# Swapping side chains on a minibinder against a Kordiimonas outer membrane protein

The binder covered a mostly hydrophobic face of β-strands on an outer membrane protein from Kordiimonas, with some charged side chains and loops nearby. It was a 77-residue minibinder that laid two helices across this surface.

Target: MKNTIIAIASAAFLSSVAVADDTKKFDGAFAGVEAGYADFGAADAFIYGAEAGYRKQFNNNVVVGIEGTFTGVDLNGVDFLWSTTLTAGRTFGTNNDHLLFLGAGLAQINTDFGSSEAFKTDLGYEYALENGFSVRVKATTYDFDDFQTTAGISYRF

Starting binder: DDDDDDDDDEILRAVLRLMIAVAKAFYKIKPDKNSPKGIFRRLFFEALYIILADLKDLFPDEFEEFKKLYDDFFKRN

Structure prediction before any mutation:
């Protein structure tokens, strides 16, 4: 488990590609789906879920927002996980179509034996495609420990 | 748009202060620097620095507070 999860998030920093039809590529409401892998210490699992949120992209290309997720976990005994995250980021590239973002928030893991809450920390990258779609990769810790990596596709309304 | 920018600046300040608090928590935790947690921590610090440096004219106190932590963090590496 060396640095695969962190390396995925880091490798998302690409040179700019000009896709110039909207100057604020990350502004507004968005919704999407994601899938990935979580390491909960003693067990690991495939995860899949939906995300939705709202972001404000400022003229200086800083982006802040709020994002909710609802996640299924392919692990016996775990029902679902949901989270609420505040995000901050900055765009880069010639057309400001690359986004580097951080997040902090709360997650609740629901199992057959009850629920647990965790502090959620995100580090992510999003690349805006044409027509309002984007692709994301995101690394997440829970309580500064348990690790999750996801990739996803979202749409900005 | 100016009115929204002023209110949005205070929201942005609050989110950035939360991120600085997260960085302080990471600063106290000293994982192996080659571990996934260590790499995540370093990248979190780098990303937050990039964001705050772009905003230092708007939020100089937050930038200076984080820059001290950032400089100390990377001197220890």

All structures and outcomes here were computed, with none measured. Each candidate was built on and compared with the parent, the best design so far. Swaps were always in the binder, and when made together they shared one outcome.

## Leucine 18 to methionine, phenylalanine 44 to histidine, leucine 55 to serine

Put simply, this candidate was predicted to stick about as before, so the parent stayed. Met18 lost target Ala104 and His44 lost target Thr121, while Ser55 traded target Val62 for a hydrogen bond to Asn60. New packing along the binder's first helix may have compensated.

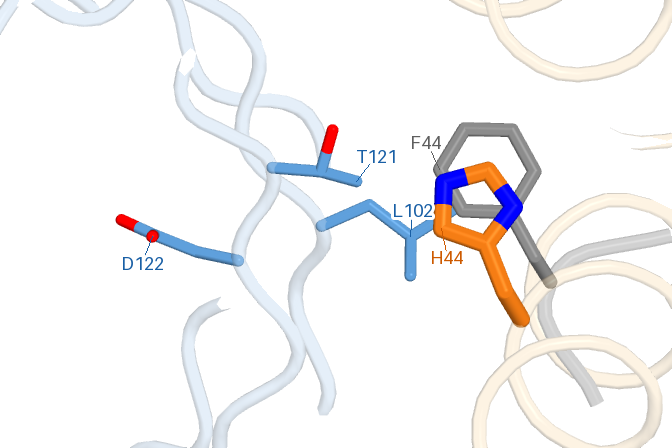
Phenylalanine 44 to histidine, with the old side chain gray, the new one orange, and target Leu102, Thr121 and Asp122 blue. Throughout, dashed lines are the polar contacts of just the one model drawn; the text counts only contacts that most of the models share.

## Valine 15 to isoleucine, valine 22 to serine

With these swaps, predicted binding went up, and both were kept. The longer Ile15 rested on target Leu86, which valine had only grazed. Ser22 largely let go of target Phe119, but binder Leu18 picked it up, and binder Pro36 reached target Phe147.

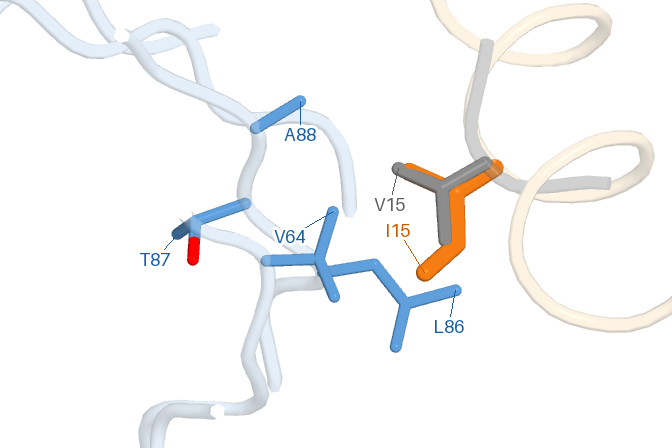
Valine 15 to isoleucine, beside target Val64, Leu86, Thr87 and Ala88.

## Leucine 43 to phenylalanine, isoleucine 51 to tyrosine, leucine 55 to phenylalanine

In the modelled complex, this set was strongly affinity-reducing and was dropped. The old side chains had covered target Leu123, Ala88, Gly89, Leu102 and Val62. Three aromatic rings may have been too bulky, though there was no reliable structure to check.

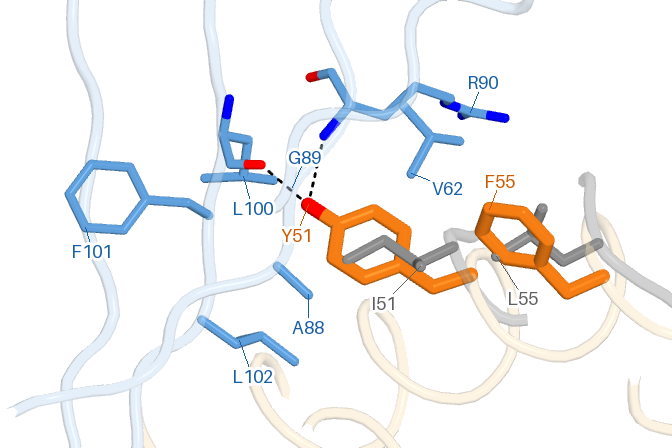
Isoleucine 51 to tyrosine and leucine 55 to phenylalanine, near target Val62, Gly89 and Leu102.

## Isoleucine 15 to alanine, leucine 18 to phenylalanine, leucine 48 to phenylalanine

This candidate was predicted to stick far less tightly, and could not be placed with confidence. Alanine probably gave up the packing on target Leu86, while the rings may have crowded target Ala104 and Leu102, where leucines had fitted.

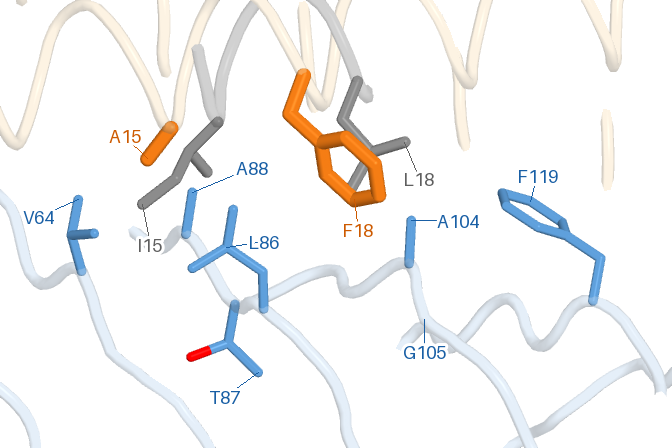
Leucine 18 to phenylalanine and isoleucine 15 to alanine, near target Leu86, Ala104 and Phe119.

## Alanine 25 to methionine, lysine 37 to arginine, leucine 55 to alanine

After these swaps, computed binding stayed put, as did the parent. Met25 still touched target Phe144, and Arg37 preserved the salt bridge to target Asp145 while adding a hydrogen bond to its backbone. Ala55 lost target Val62, but binder Leu12 reached it instead.

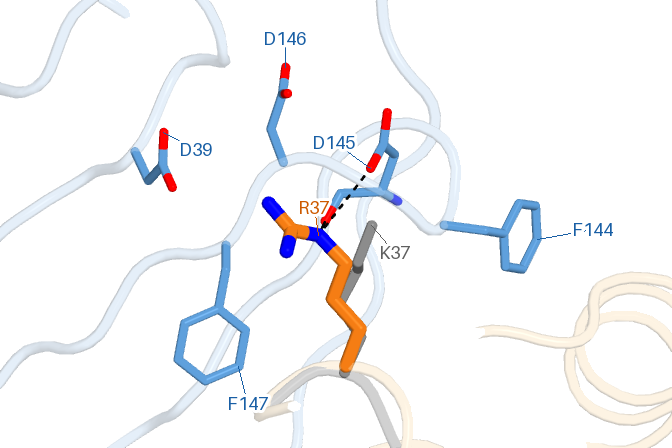
Lysine 37 to arginine, beside target Phe144, Asp145 and Phe147.

## Leucine 12 to arginine, alanine 25 to isoleucine, phenylalanine 40 to aspartate

This combination was predicted to be sharply affinity-reducing, and gave no dependable complex. Phe40 had filled a broad target patch including Leu123, Ala139 and Phe147, and Leu12 had sat on target Val64. Burying charges on such greasy surfaces was probably costly.

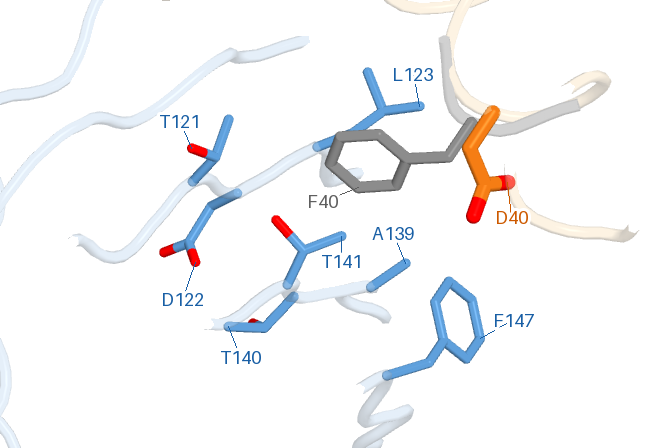
Phenylalanine 40 to aspartate, overlaid on the parent's pose, with target Leu123, Ala139 and Phe147.

## Aspartate 1 to serine, isoleucine 29 to leucine

The binder was expected to stick much as before, and neither swap was kept. Position 1 had no lasting target contact either way. Leu29 only brushed target Phe144, where isoleucine had packed, suggesting that this contact mattered little.

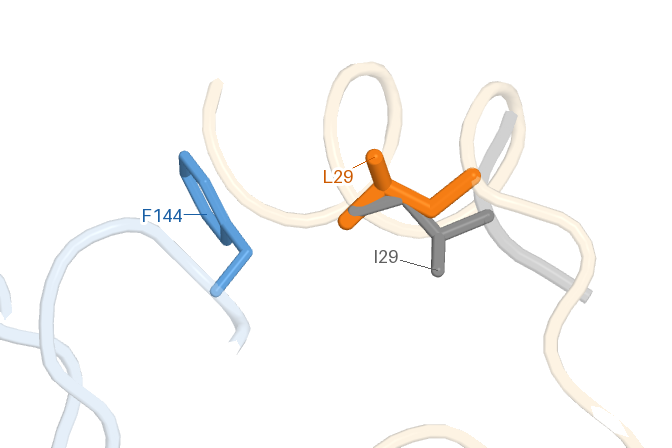
Isoleucine 29 to leucine, beside target Phe144.

## Serine 22 to threonine, leucine 48 to threonine, leucine 55 to alanine

With these swaps, predicted binding held level and the parent remained. Thr22 took over target Phe119 from binder Leu18. The shorter Thr48 hardly reached target Leu102, and Ala55 left target Val62. A new backbone hydrogen bond between binder Asp54 and target Asn60 may have helped offset the losses.

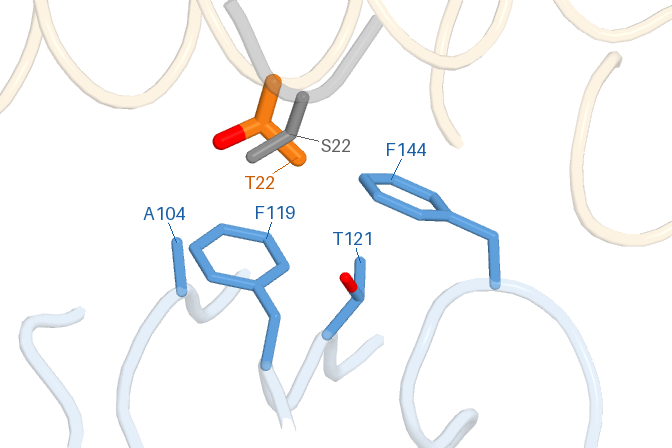
Serine 22 to threonine, near target Ala104, Phe119 and Phe144.

## Lysine 37 to alanine, phenylalanine 40 to alanine, leucine 55 to glutamine

For the computed complex, this was a large affinity-reducing change that left the binder's placement uncertain. The alanines removed both the charge paired with target Asp145 and the ring covering the target's Leu123 patch. Those seemed the likelier causes, since position 55 had already tolerated a polar residue.

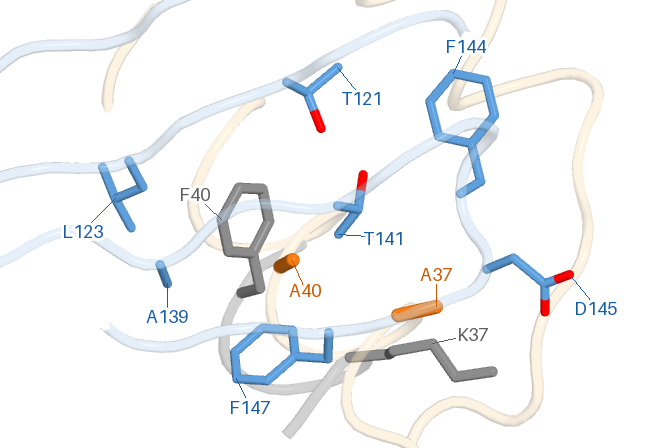
Phenylalanine 40 and lysine 37 to alanine, near target Leu123, Asp145 and Phe147.

## Phenylalanine 26 to tyrosine, leucine 48 to methionine

Put simply, this pair made the modelled binder stick far less tightly. Tyr26 kept target Thr121 and Phe144 and added a hydrogen bond to Thr141, while Met48 still lay on target Leu102. The contacts did not explain the drop.

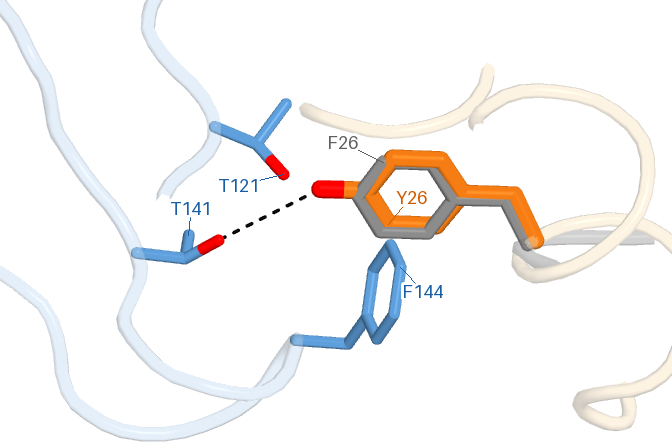
Phenylalanine 26 to tyrosine, with the parent overlaid on the new pose, near target Thr121, Thr141 and Phe144.

## Alanine 47 to threonine, aspartate 54 to serine, leucine 55 to valine

Once these swaps were made, predicted binding rose, and all were carried forward. Thr47 kept target Leu100 and Leu102 and also reached Leu123, perhaps filling space that alanine had left. Ser54 replaced the salt bridge to target Arg90 with a hydrogen bond, and Val55 held on to target Val62.

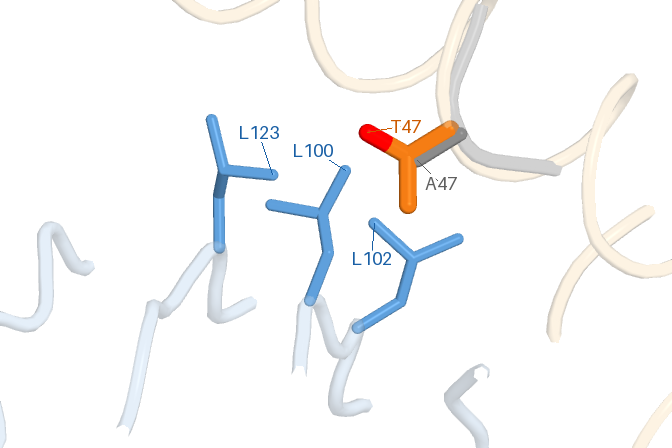
Alanine 47 to threonine, against target Leu100, Leu102 and Leu123.

## Aspartate 4 to tyrosine, leucine 12 to valine, phenylalanine 26 to leucine

In the predicted complex, this candidate was affinity-enhancing and became the parent. Tyr4 met target Phe58, where aspartate had made no stable contact. Val12 settled onto target Phe58 and Val64, which leucine had only skimmed in the previous parent. This added hydrophobic cover may have outweighed Leu26 losing target Thr121 while keeping Phe144.

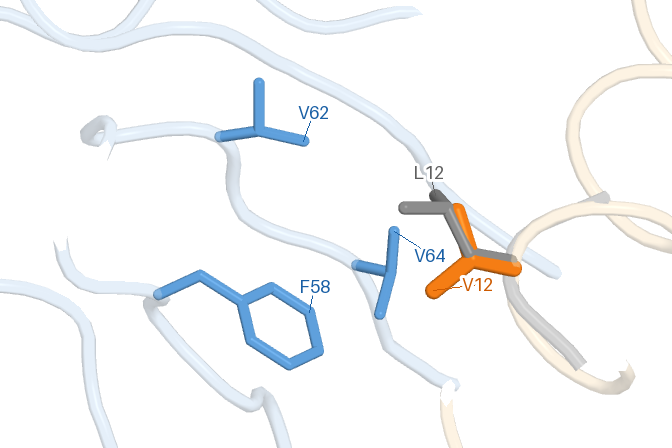
Leucine 12 to valine, beside target Phe58, Val62 and Val64.

## Methionine 19 to leucine, isoleucine 29 to leucine, leucine 58 to valine

This candidate was predicted to stick about as tightly as the parent and was set aside. Leu19 kept target Leu102 and Gly103 but lost Thr87, Ala88 and Ala104, so methionine's reach appeared dispensable. Leu29 stayed on target Phe144, and binder Val58 gave up only a glancing touch on target Asn60.

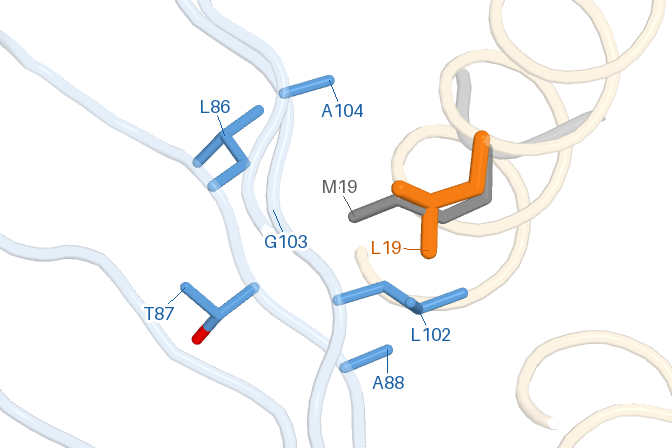
Methionine 19 to leucine, near target Thr87, Leu102, Gly103 and Ala104.

## Leucine 26 to tyrosine, phenylalanine 44 to methionine, leucine 48 to methionine

With these swaps, computed binding fell steeply. Tyr26 gained target Thr121 and a hydrogen bond to Thr141, and both methionines kept target Leu102, so the contacts again gave no explanation. Tyr26 and Met48 had now appeared together in two large losses, but never separately, so neither could be singled out.

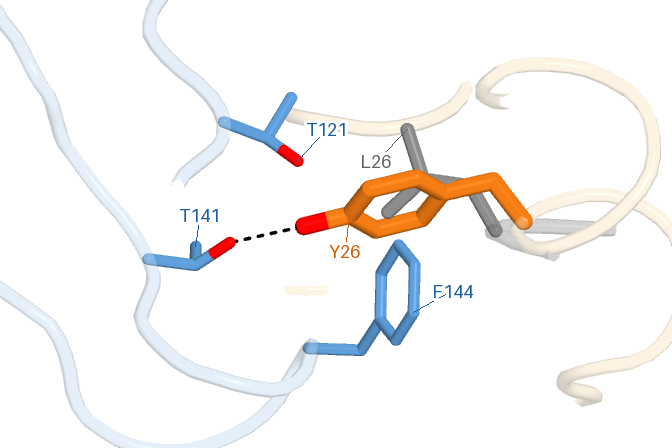
Leucine 26 to tyrosine, beside target Thr121, Thr141 and Phe144.

## Leucine 18 to phenylalanine, isoleucine 29 to lysine

As modelled, this pair was affinity-reducing. Phe18 added target Gly105 to leucine's contacts, and Lys29 still lay against target Phe144. However, binder Asp8 lost its salt bridge to target Lys56 and binder Met19 lost target Ala104, possibly because the larger ring shifted the helix.

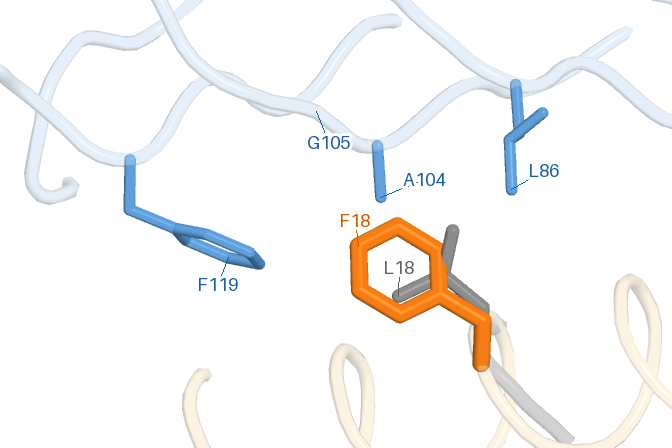
Leucine 18 to phenylalanine, with the parent overlaid on the new pose, near target Leu86, Ala104, Gly105 and Phe119.

## Aspartate 7 to glutamate, methionine 19 to leucine, alanine 25 to glutamate

These swaps were predicted to make the binder stick more tightly, and all were kept. Glu7 made no lasting contact, Leu19 again narrowed its footprint to target Leu102 and Gly103, and Glu25 touched target Phe144 as alanine had. The contacts left the gain unexplained.

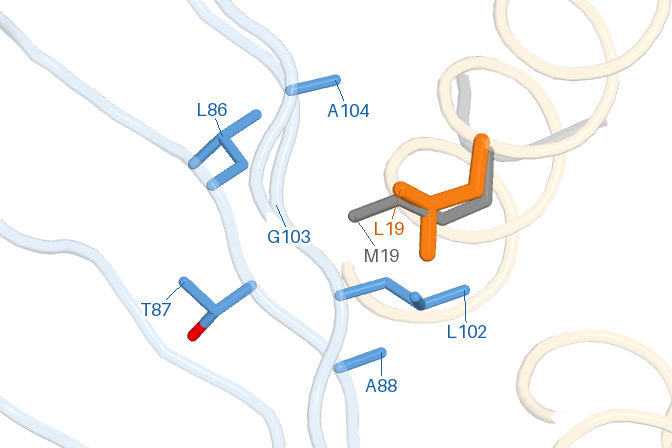
Methionine 19 to leucine, against target Ala88, Leu102, Gly103 and Ala104.

## Aspartate 3 to histidine, tyrosine 4 to phenylalanine, threonine 47 to valine

After these swaps, predicted binding went down. His3 lost aspartate's contacts, including a salt bridge to target Lys24 and a hydrogen bond to the backbone of target Asn59. Phe4 lacked the hydroxyl that had bonded to target Asn60. Val47 packed as threonine had, making those polar losses the likelier cause.

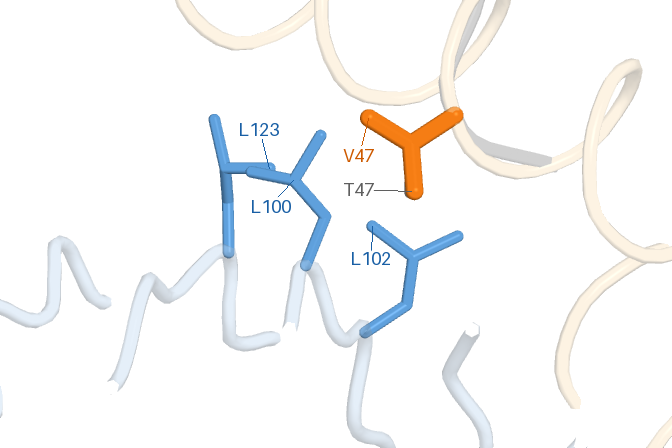
Threonine 47 to valine, with the parent overlaid on the new pose, near target Leu100, Leu102 and Leu123.

## Serine 22 to valine, lysine 37 to tyrosine, phenylalanine 44 to methionine

For the modelled complex, this set was affinity-reducing. Val22 gained packing on target Phe119 and Phe144, and Met44 kept target Leu102. Tyr37 exchanged the salt bridge and hydrogen bond with target Asp145 for packing on Thr141 and Phe144, plausibly a poor trade. Binder Leu18 and Ile51 also lost contacts.

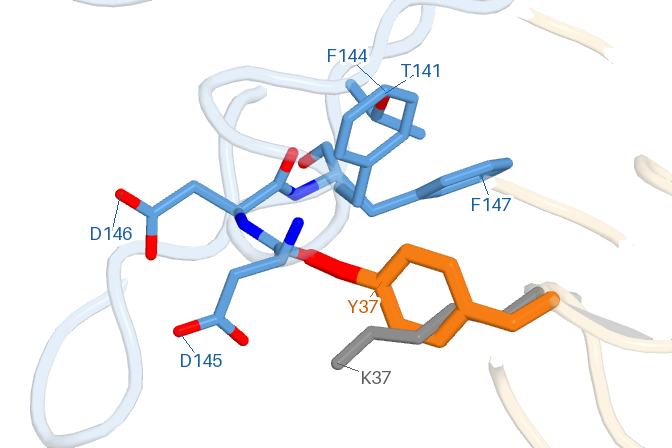
Lysine 37 to tyrosine, near target Thr141, Phe144 and Asp145.

## The final design and what this target wants

The best design was the candidate that introduced Glu7, Leu19 and Glu25. It inherited Tyr4, Val12, Ile15, Ser22, Leu26, Thr47, Ser54 and Val55, and was predicted to bind far better than the start, with a confidently modelled interface.

Final binder: DDDYDDEDDEIVRAILRLLIASAKELYKIKPDKNSPKGIFRRLFFETLYIILASVKDLFPDEFEEFKKLYDDFFKRN

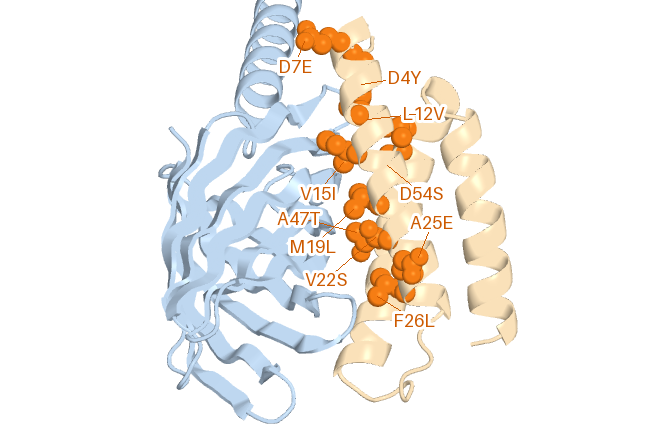
The final complex, with the target pale blue, the binder pale orange and side chains changed from the start as orange spheres.

The predictions favored a hydrophobic center, with binder Phe40 on the target's Leu123, Ala139 and Phe147 patch. Around it they favored medium aliphatic side chains at binder positions 12, 15, 18, 19, 48 and 51, along with Phe44 and Thr47, covering target Val64, Leu86 and Leu102.

At the rim, they favored a positive charge at binder position 37 for target Asp145, aspartates at 3 and 8 for target Lys24 and Lys56, and tyrosine at 4 for target Phe58 and Asn60. Binder position 55 tolerated several small residues.

They disfavored combinations that removed binder Phe40, broke the charge pairs at 3, 8 or 37, put rings in place of the central aliphatic residues, or paired Tyr26 with Met48. No swap was tested alone, so each preference remains an inference.